Designing a minibinder for a phage gp6-like head-tail connector protein

The target is a phage gp6-like head-tail connector protein from Psychrobacter.

Target sequence: MITSSITLDQAKSHLRVMHTIDDAYIAGLIPTAHRLIADEIDRELTEDICLTPTGELSESLRHAALLVIGDLYQNREAQQTEQLHMNHALERLLNKYRKMGV

Starting binder sequence: SSSSEDEDSPAGKKKRKEILKIQKRLQKLYYNQPDYQATEEDLAQIEEIMEYYKNLKKFKKRFSYKMAYYAMSNLKDIVERRLAEQAAAQQQ

This is the structural model for those sequences.
């Protein structure tokens, strides 16, 4: 279990959402993004490599989570069935955290 | 393997489109309607959708499949919590 370093307001600011209608949905995207990132790097986000000395998620992984939140929200709003690819920025943020040999 | 044969065939793509419609409907119900009563049928449907994605041959290769799986996983947690709250309220 990781306490999120991303607040709802920070997520909304990243998404450029000014209304409150989607607040519950956006708040749910935060743990979804954390789970997706943890799976992608094959780690628990509570591992020391993922955390700052004060026990918060590293800034790189926090930024990666914001990018995932953006992708998840955009898919809902665009009503897309299109295939999404991991963009290069997200890949670069995650690569240093991936386990060796995987 | 329990996955359908060719997930990229016309039949496979049609199935995935149907799954996406169900996903969108469930998310709208649970995120946009705080008074919506959770049901075991919804939970079963969510679990079925998660199993569908997990069994696709390209699940580990396609980021969109992982995103859908984990979005449904979060929805599952919401439905389970709401079911538990409803059961507790019935005990009162």
């Amino acid at each position: 279990m990781i306490t999120s370093s991303i607040t709802l307001d920070q997520a909304k600011s990243h998404l450029r959402v000014m209304h409150t209608i989607d607040d519950a949905y956006i708040a749910g995207l935060i743990p979804t993004a954390h789970r997706l990132i943890a799976d992608e790097i094959d780690r628990e986000l509570t591992e020391d490599i993922c955390l700052t000395p004060t026990g918060e998620l590293s800034e790189s992984l926090r930024h990666a989570a914001l990018l995932v939140i953006g992708d998840l929200y955009q898919n809902r709003e665009a009503q897309q069935t299109e295939q999404l690819h991991m963009n290069h920025a997200l890949e670069r943020l995650l690569n240093k955290y991936r386990k060796m040999g995987v | 393997s329990s996955s359908s044969e060719d997930e990229d065939s016309p039949a496979g793509k049609k199935k995935r489109k149907e799954i996406l419609k169900i996903q969108k409907r469930l998310q709208k119900l649970y995120y946009n309607q705080p008074d919506y009563q959770a049901t075991e049928e919804d939970l079963a449907q969510i679990e079925e959708i998660m199993e569908y994605y997990k069994n696709l041959k390209k699940f580990k290769k396609r980021f969109s499949y992982k995103m859908a799986y984990y979005a449904m996983s979060n929805l599952k947690d919401i439905v389970e919590r709401r079911l538990a709250e409803q059961a507790a309220a019935q005990q009162q």

All structures and binding effects described here are computer predictions, not measurements.

1. What is the predicted binding outcome of D77W, in the binder's third helix? No meaningful shift, so the starting design remains the running best. Binder D77 forms a salt bridge with target R35, whereas the bulky, uncharged tryptophan only grazes target A24. Elsewhere, binder Y31 moves from target A24 to R76, binder K66 and Y70 gain packing against target D39 and T32 respectively, and binder N74 stops packing against target G28. Either the salt bridge contributes little or these adjustments make up for it.

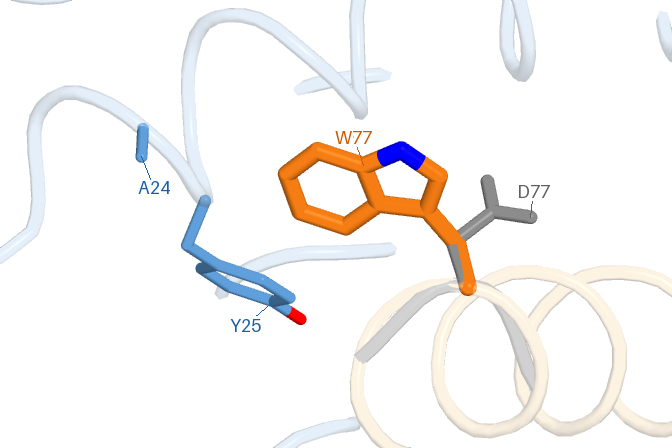
D77W near target A24 and Y25, with the old binder laid onto the new pose, the old side chain in gray, the new one in orange and target residues in blue. Throughout, dashed lines are the polar contacts of just the one model drawn; the text goes by what most predictions agree on, which may be fewer bonds.

2. Does K66Y, also in the third helix, make the binder stick better to the target? No, it makes predicted binding worse, and the substitution is dropped. Binder K66 reaches the acidic target residues D39 and E40 and forms salt bridges with them. With tyrosine there, the binder has no reliable modelled pose, so its new contacts cannot be described. A neutral ring is probably a poor replacement for a flexible, positively charged chain beside this acidic patch.

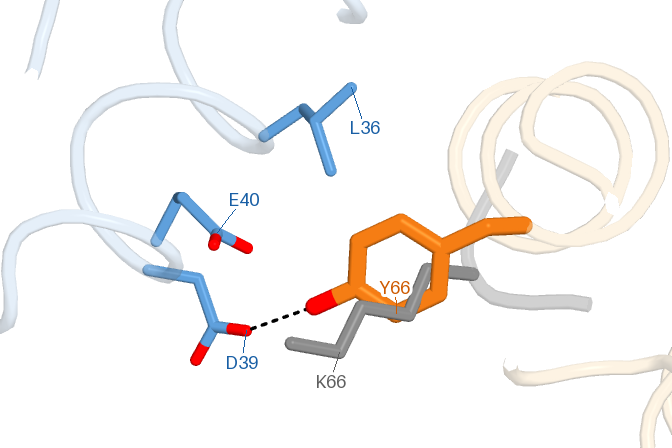
K66Y with target L36, D39 and E40.

3. If we make K24Y and Q27R in the first helix, together with A68S in the third, do we lose affinity? No, predicted affinity is kept, but it does not rise, and none of these substitutions is carried forward. Binder K24 packs against target Q79 and hydrogen bonds to it, while Y24 lies against target R76 and E77 instead. Binder Q27 only brushes target Y25, while the longer R27 packs against Y25 and R76 and hydrogen bonds to the R76 backbone. Position 68 makes no lasting contact as alanine or serine. The set seems to trade one group of contacts for another of similar worth, though the individual effects cannot be separated.

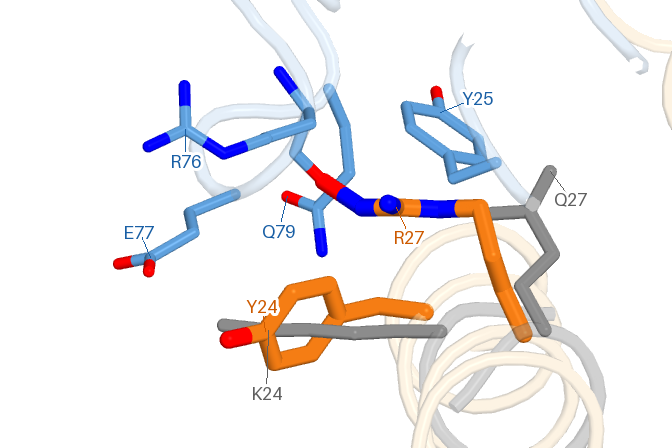
K24Y and Q27R with target Y25, R76, E77 and Q79.

4. Is there any binding benefit from K14A, in the first helix? The prediction shows neither benefit nor harm, and the running best is unchanged. Neither lysine nor alanine at this position keeps in contact with the target, which is probably why removing a long, charged side chain matters so little. Binder M67 stops packing against target L84, at no evident cost.

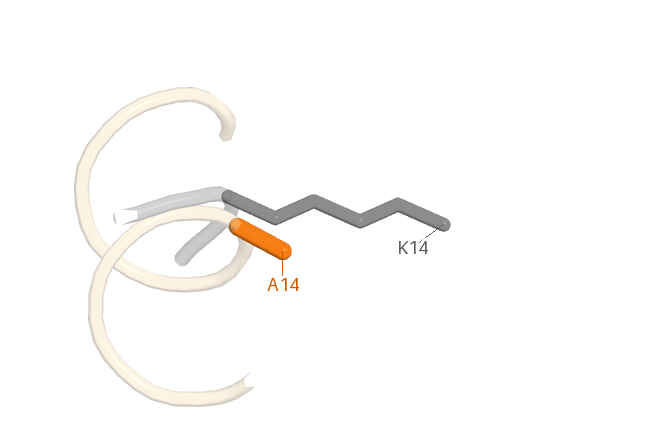
K14A, with no target residue close enough to be drawn.

5. What does D77N do to predicted binding? It causes no meaningful shift and is not kept. Asparagine is about the size of aspartate but has no charge. The salt bridge to target R35 disappears, N77 finds no steady partner, and binder S73 also loses its hydrogen bond to R35. Since tryptophan is tolerated here too, the charge pair appears dispensable, perhaps because water competes well for such groups.

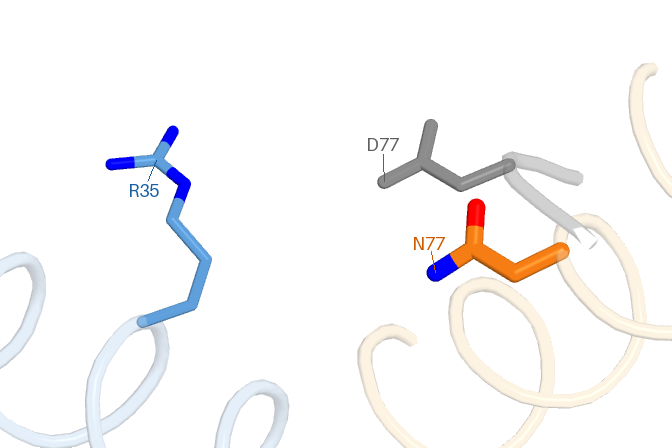
D77N with target R35.

6. Does M67D, in the third helix, help the binder hold on to the target? No, predicted binding gets worse, and methionine stays. Binder M67 packs among target L36, D71, L72 and L84, a mostly hydrophobic group. The aspartate variant cannot be placed on the target with confidence. A likely reason is that the short, charged side chain gives up the packing against the leucines while bringing a negative charge near target D71.

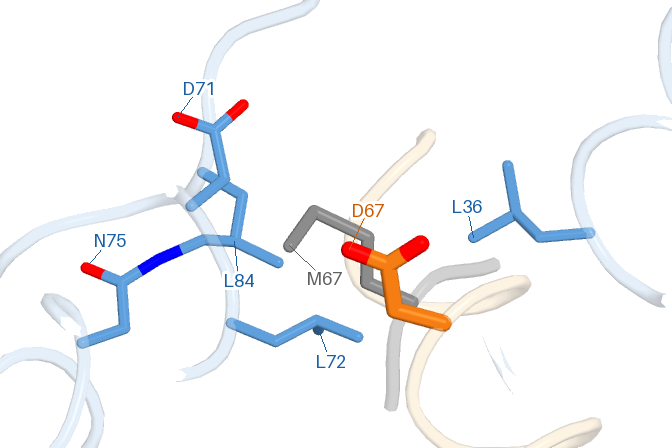
M67D with target L36, D71, L72, N75 and L84.

7. If we make F63K, at the beginning of the third helix, do we lose affinity? Yes, predicted affinity falls sharply, and the substitution is discarded. The ring of binder F63 rests against the hydrophobic target residues L36, M86 and L90. With lysine, no dependable pose emerges. Lysine lacks the broad, flat face of a ring, and its charged tip is costly to bury, so the loss suggests that F63 is a hydrophobic anchor.

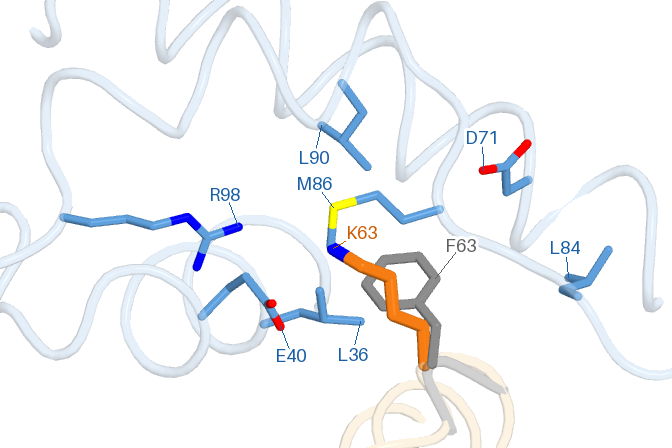
F63K with target L36, E40, D71, L84, M86, L90 and R98, the variant laid onto the earlier design's pose.

8. Does binding benefit from combining K14A and N32T in the first helix with F63D in the third? Not at all: the combination is predicted to be a major liability, and the starting design is still the running best. Beforehand, binder K14 has no steady contact, N32 hydrogen bonds to target R76, and F63 sits against target L36, M86 and L90. Afterwards, the pose is too uncertain to read. F63D is the natural suspect, because it puts another charge at the apparent anchor and K14A is harmless alone. However, N32T is not tested separately and may share the blame.

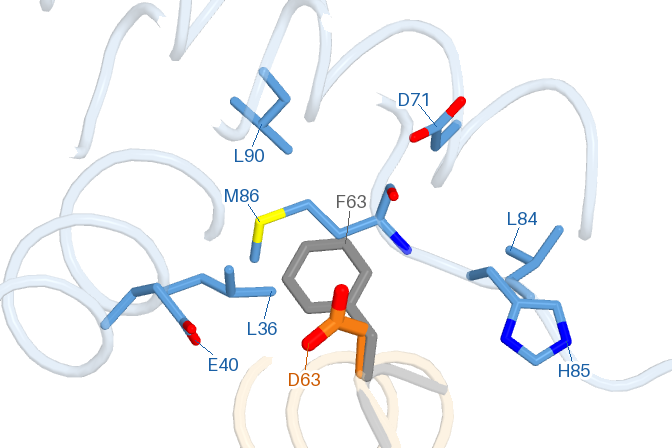
F63D with target L36, E40, D71, L84, H85, M86 and L90, the variant laid onto the earlier design's pose.

9. What is the binding outcome of Y70H, in the third helix? A predicted improvement, and this design becomes the running best. Like the tyrosine it replaces, binder H70 packs against target R35, L36 and D39 and hydrogen bonds to D39. Elsewhere, binder R62 gains packing against target L84 as binder M67 loses it, binder K66 gives up its salt bridge to target D39 but keeps E40, and binder N74 no longer packs against target G28. The smaller ring may fit the target's helix more comfortably, but the contacts alone do not explain the gain.

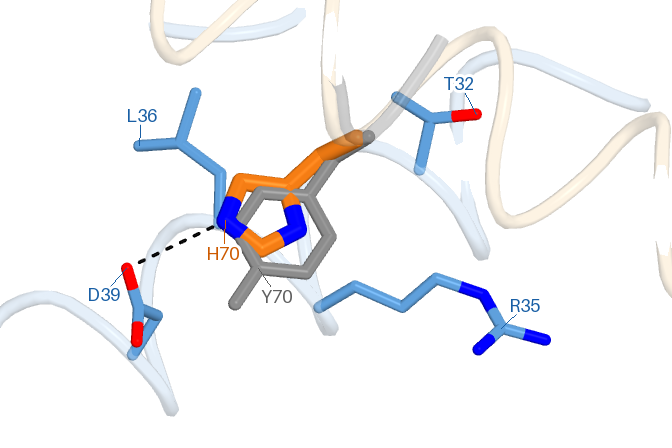
Y70H with target T32, R35, L36 and D39.

10. Does K66V make this new running best stick better? No, it makes predicted binding far worse, so lysine is retained. Binder K66 now forms its salt bridge with target E40, and the valine variant has no trustworthy pose. Valine is short, uncharged and branched next to the backbone, which also makes it a weaker helix former. As both tyrosine and valine fare badly, the simplest inference is that this position needs a positive charge with enough reach to meet E40.

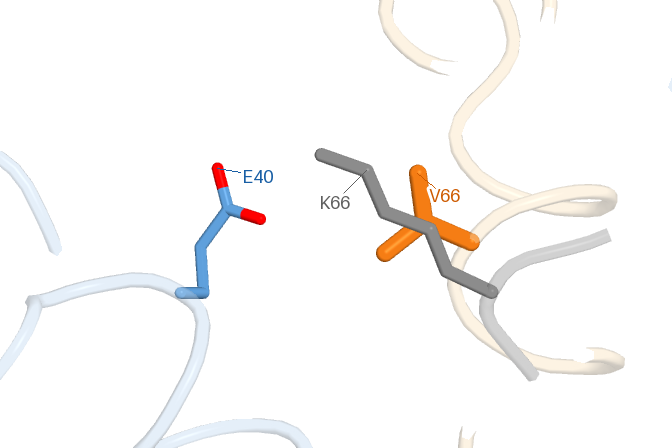
K66V with target E40.

11. If we make M67I, do we lose affinity? Yes, predicted affinity drops steeply, and the running best stands. In that design, binder M67 packs against target L36, D71 and L72. With isoleucine, the binder's position on the target becomes uncertain. Isoleucine is hydrophobic, so that property alone is evidently not enough. Taken with M67D, this suggests that the site needs the long, unbranched, flexible chain of methionine, which can bend into spaces that shorter side chains cannot reach.

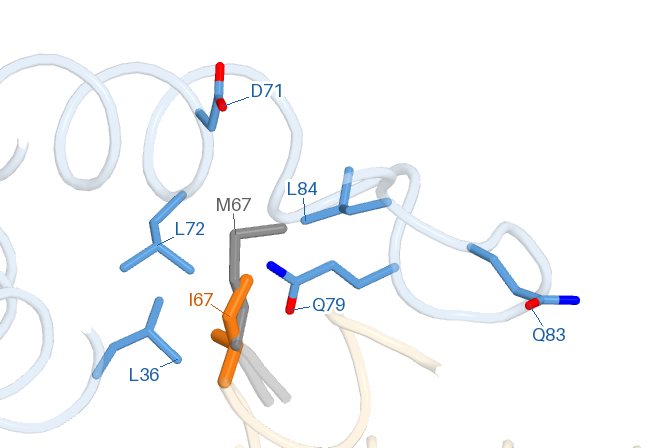
M67I with target L36, D71, L72, Q79, Q83 and L84.

12. Is there any binding benefit from F63Y? Yes, a predicted benefit, and F63Y joins Y70H in the running best. Binder F63 packs against target L36, E40, M86 and L90. Y63 keeps L36 and M86, exchanges the others for D71, L84 and H85, and hydrogen bonds to target D71. Packing against target L84 also passes from binder R62 back to M67. Tyrosine preserves the aromatic ring that lysine and aspartate lack, and its hydroxyl finds a polar partner beside the hydrophobic patch, which plausibly accounts for the gain.

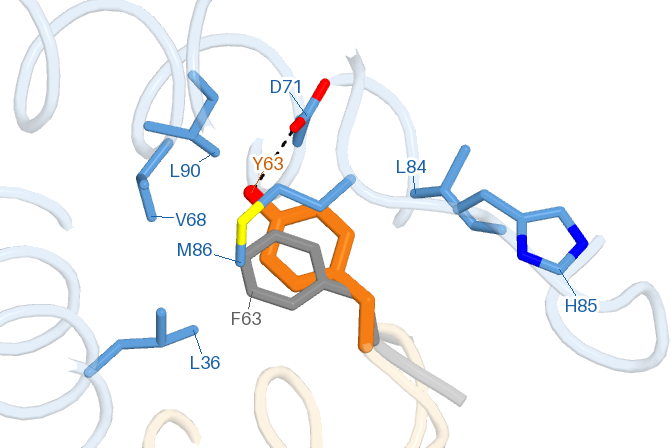
F63Y with target L36, V68, D71, L84, H85, M86 and L90.

13. How does Q45K, in the second helix, affect predicted binding? There is no meaningful shift, and it is not adopted. Neither glutamine nor lysine at this position has a lasting contact with the target. An added positive charge seems to offer little when it has no partner within reach.

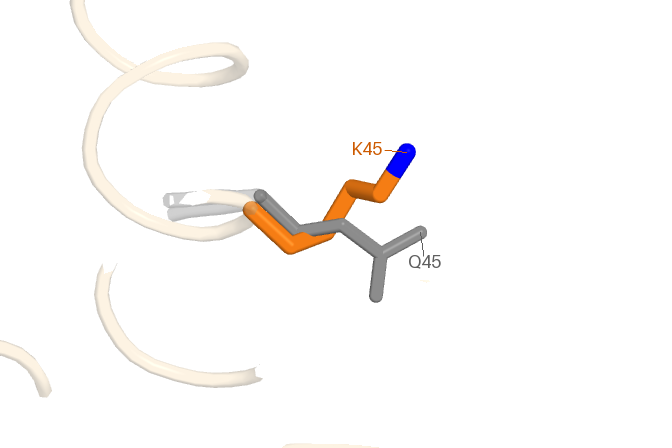
Q45K, with no target residue close enough to be drawn.

14. Do K14A, R62Y and A71L together make the binder stick better? Yes, they improve predicted binding, and all three enter the running best. Position 14 still makes no steady contact. In the loop before the third helix, binder R62 packs against target Q83, while Y62 packs against both Q83 and H85 and hydrogen bonds to Q83. Within that helix, binder A71 scarcely reaches target T32, whereas the larger L71 packs against T32 and L72.

Contacts also shift along the target's loop. Binder K61 packs against target H85, the backbone of binder Y63 hydrogen bonds to that of target L84, and binder S64 hydrogen bonds to the backbone of target E82, although binder Y63 and M67 stop packing against L84. A closer fit to the loop and better filling near T32 could both help. K14A is neutral on its own in an earlier design, but the shares of R62Y and A71L cannot be told apart.

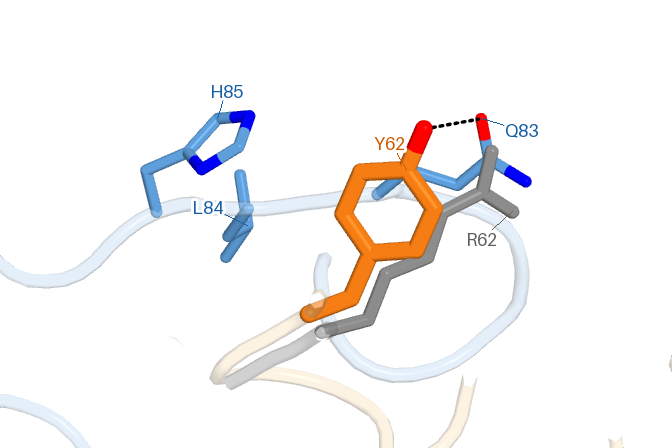
R62Y with target Q83, L84 and H85.

15. If we make N74G, in the third helix, do we lose affinity? Yes, predicted affinity falls, and asparagine stays. Binder N74 hydrogen bonds to the backbone of target G28 and packs against target P31. Glycine, with no side chain, makes only glancing contact with target T32 and R35, and binder L71 loses its packing against T32. The loss probably reflects these missing contacts, and glycine's flexibility may also loosen the helix.

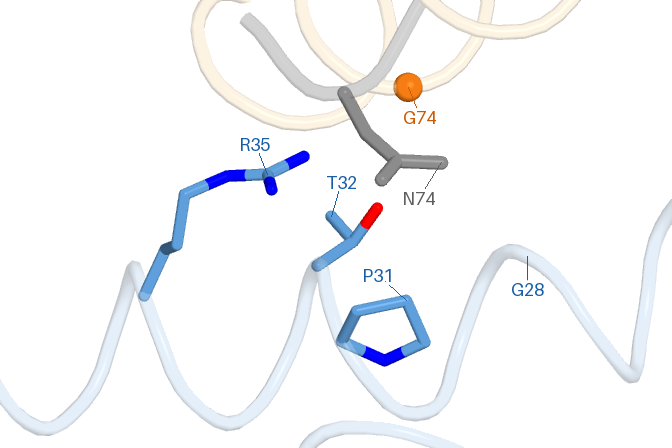
N74G with target G28, P31, T32 and R35.

16. Does Q23I, in the first helix, bring any binding benefit? Yes, the prediction improves, and this design becomes the running best. Neither glutamine nor isoleucine at position 23 touches the target steadily. The new contacts lie elsewhere: binder R16 packs against target E82 and forms a salt bridge with it, and binder Y63 regains its packing against target L84. Isoleucine might alter how the first helix sits, but the contacts do not show how the effect arises.

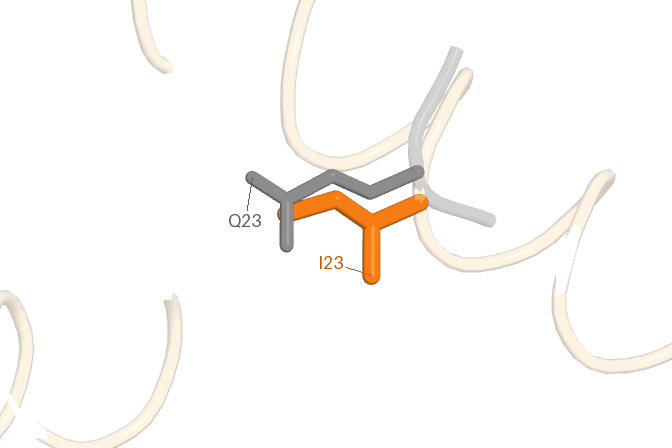
Q23I, with no target residue close enough to be drawn.

17. What is the binding outcome of K66R? No meaningful shift is predicted, so the running best keeps its lysine. Like K66, binder R66 packs against target E40 and forms a salt bridge with it, and binder M67 picks up packing against target L36. Set beside the losses with tyrosine and valine, this supports the idea that length and positive charge matter here, and that either basic residue can supply them.

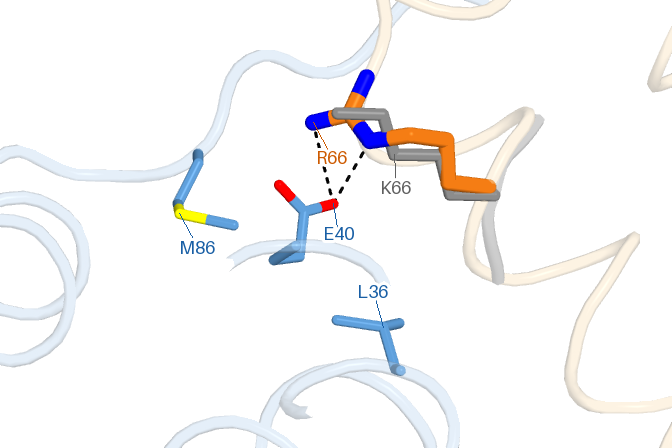
K66R with target L36, E40 and M86.

The best design overall is design 16, which carries K14A, Q23I, R62Y, F63Y, Y70H and A71L. It is predicted to bind far better than the starting design, and its interface is modelled with confidence.

Final binder sequence: SSSSEDEDSPAGKAKRKEILKIIKRLQKLYYNQPDYQATEEDLAQIEEIMEYYKNLKKFKKYYSYKMAYHLMSNLKDIVERRLAEQAAAQQQ

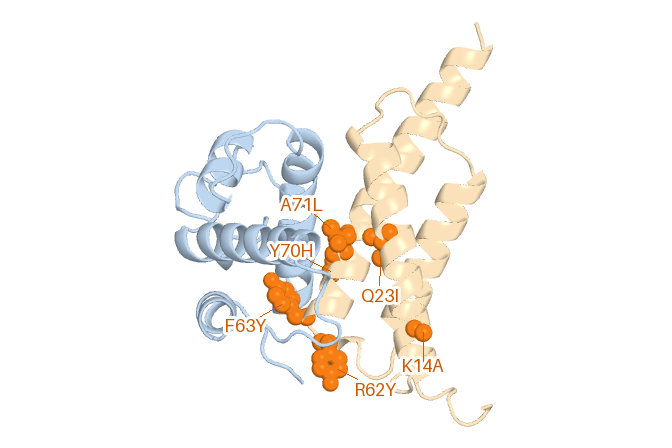
The final complex, with the target in pale blue, the binder in pale orange and the side chains that differ from the start as orange spheres.

The predictions favor a binder whose third helix carries most of the interface. Binder position 63 is best served by an aromatic ring against target L36, M86 and L90, preferably tyrosine, which also hydrogen bonds to target D71. Position 66 needs a long, positive side chain, lysine or arginine, for target E40. Position 67 favors flexible methionine beside target D71 and L72. At position 70, histidine does better than tyrosine against target R35, L36 and D39, and at position 74, asparagine supplies a hydrogen bond to the backbone of target G28.

Around this core, the predictions favor Y62 against the target's Q83 and H85 together with L71 against its T32 and L72, though these are only tested jointly. I23 also helps, apparently indirectly. Binder positions 14, 45 and 77 tolerate the substitutions tried, even when that removes the salt bridge to target R35. The changes to avoid are a charged residue in place of the ring at 63, an uncharged residue at 66, a shorter acidic or branched side chain at 67, and glycine at 74.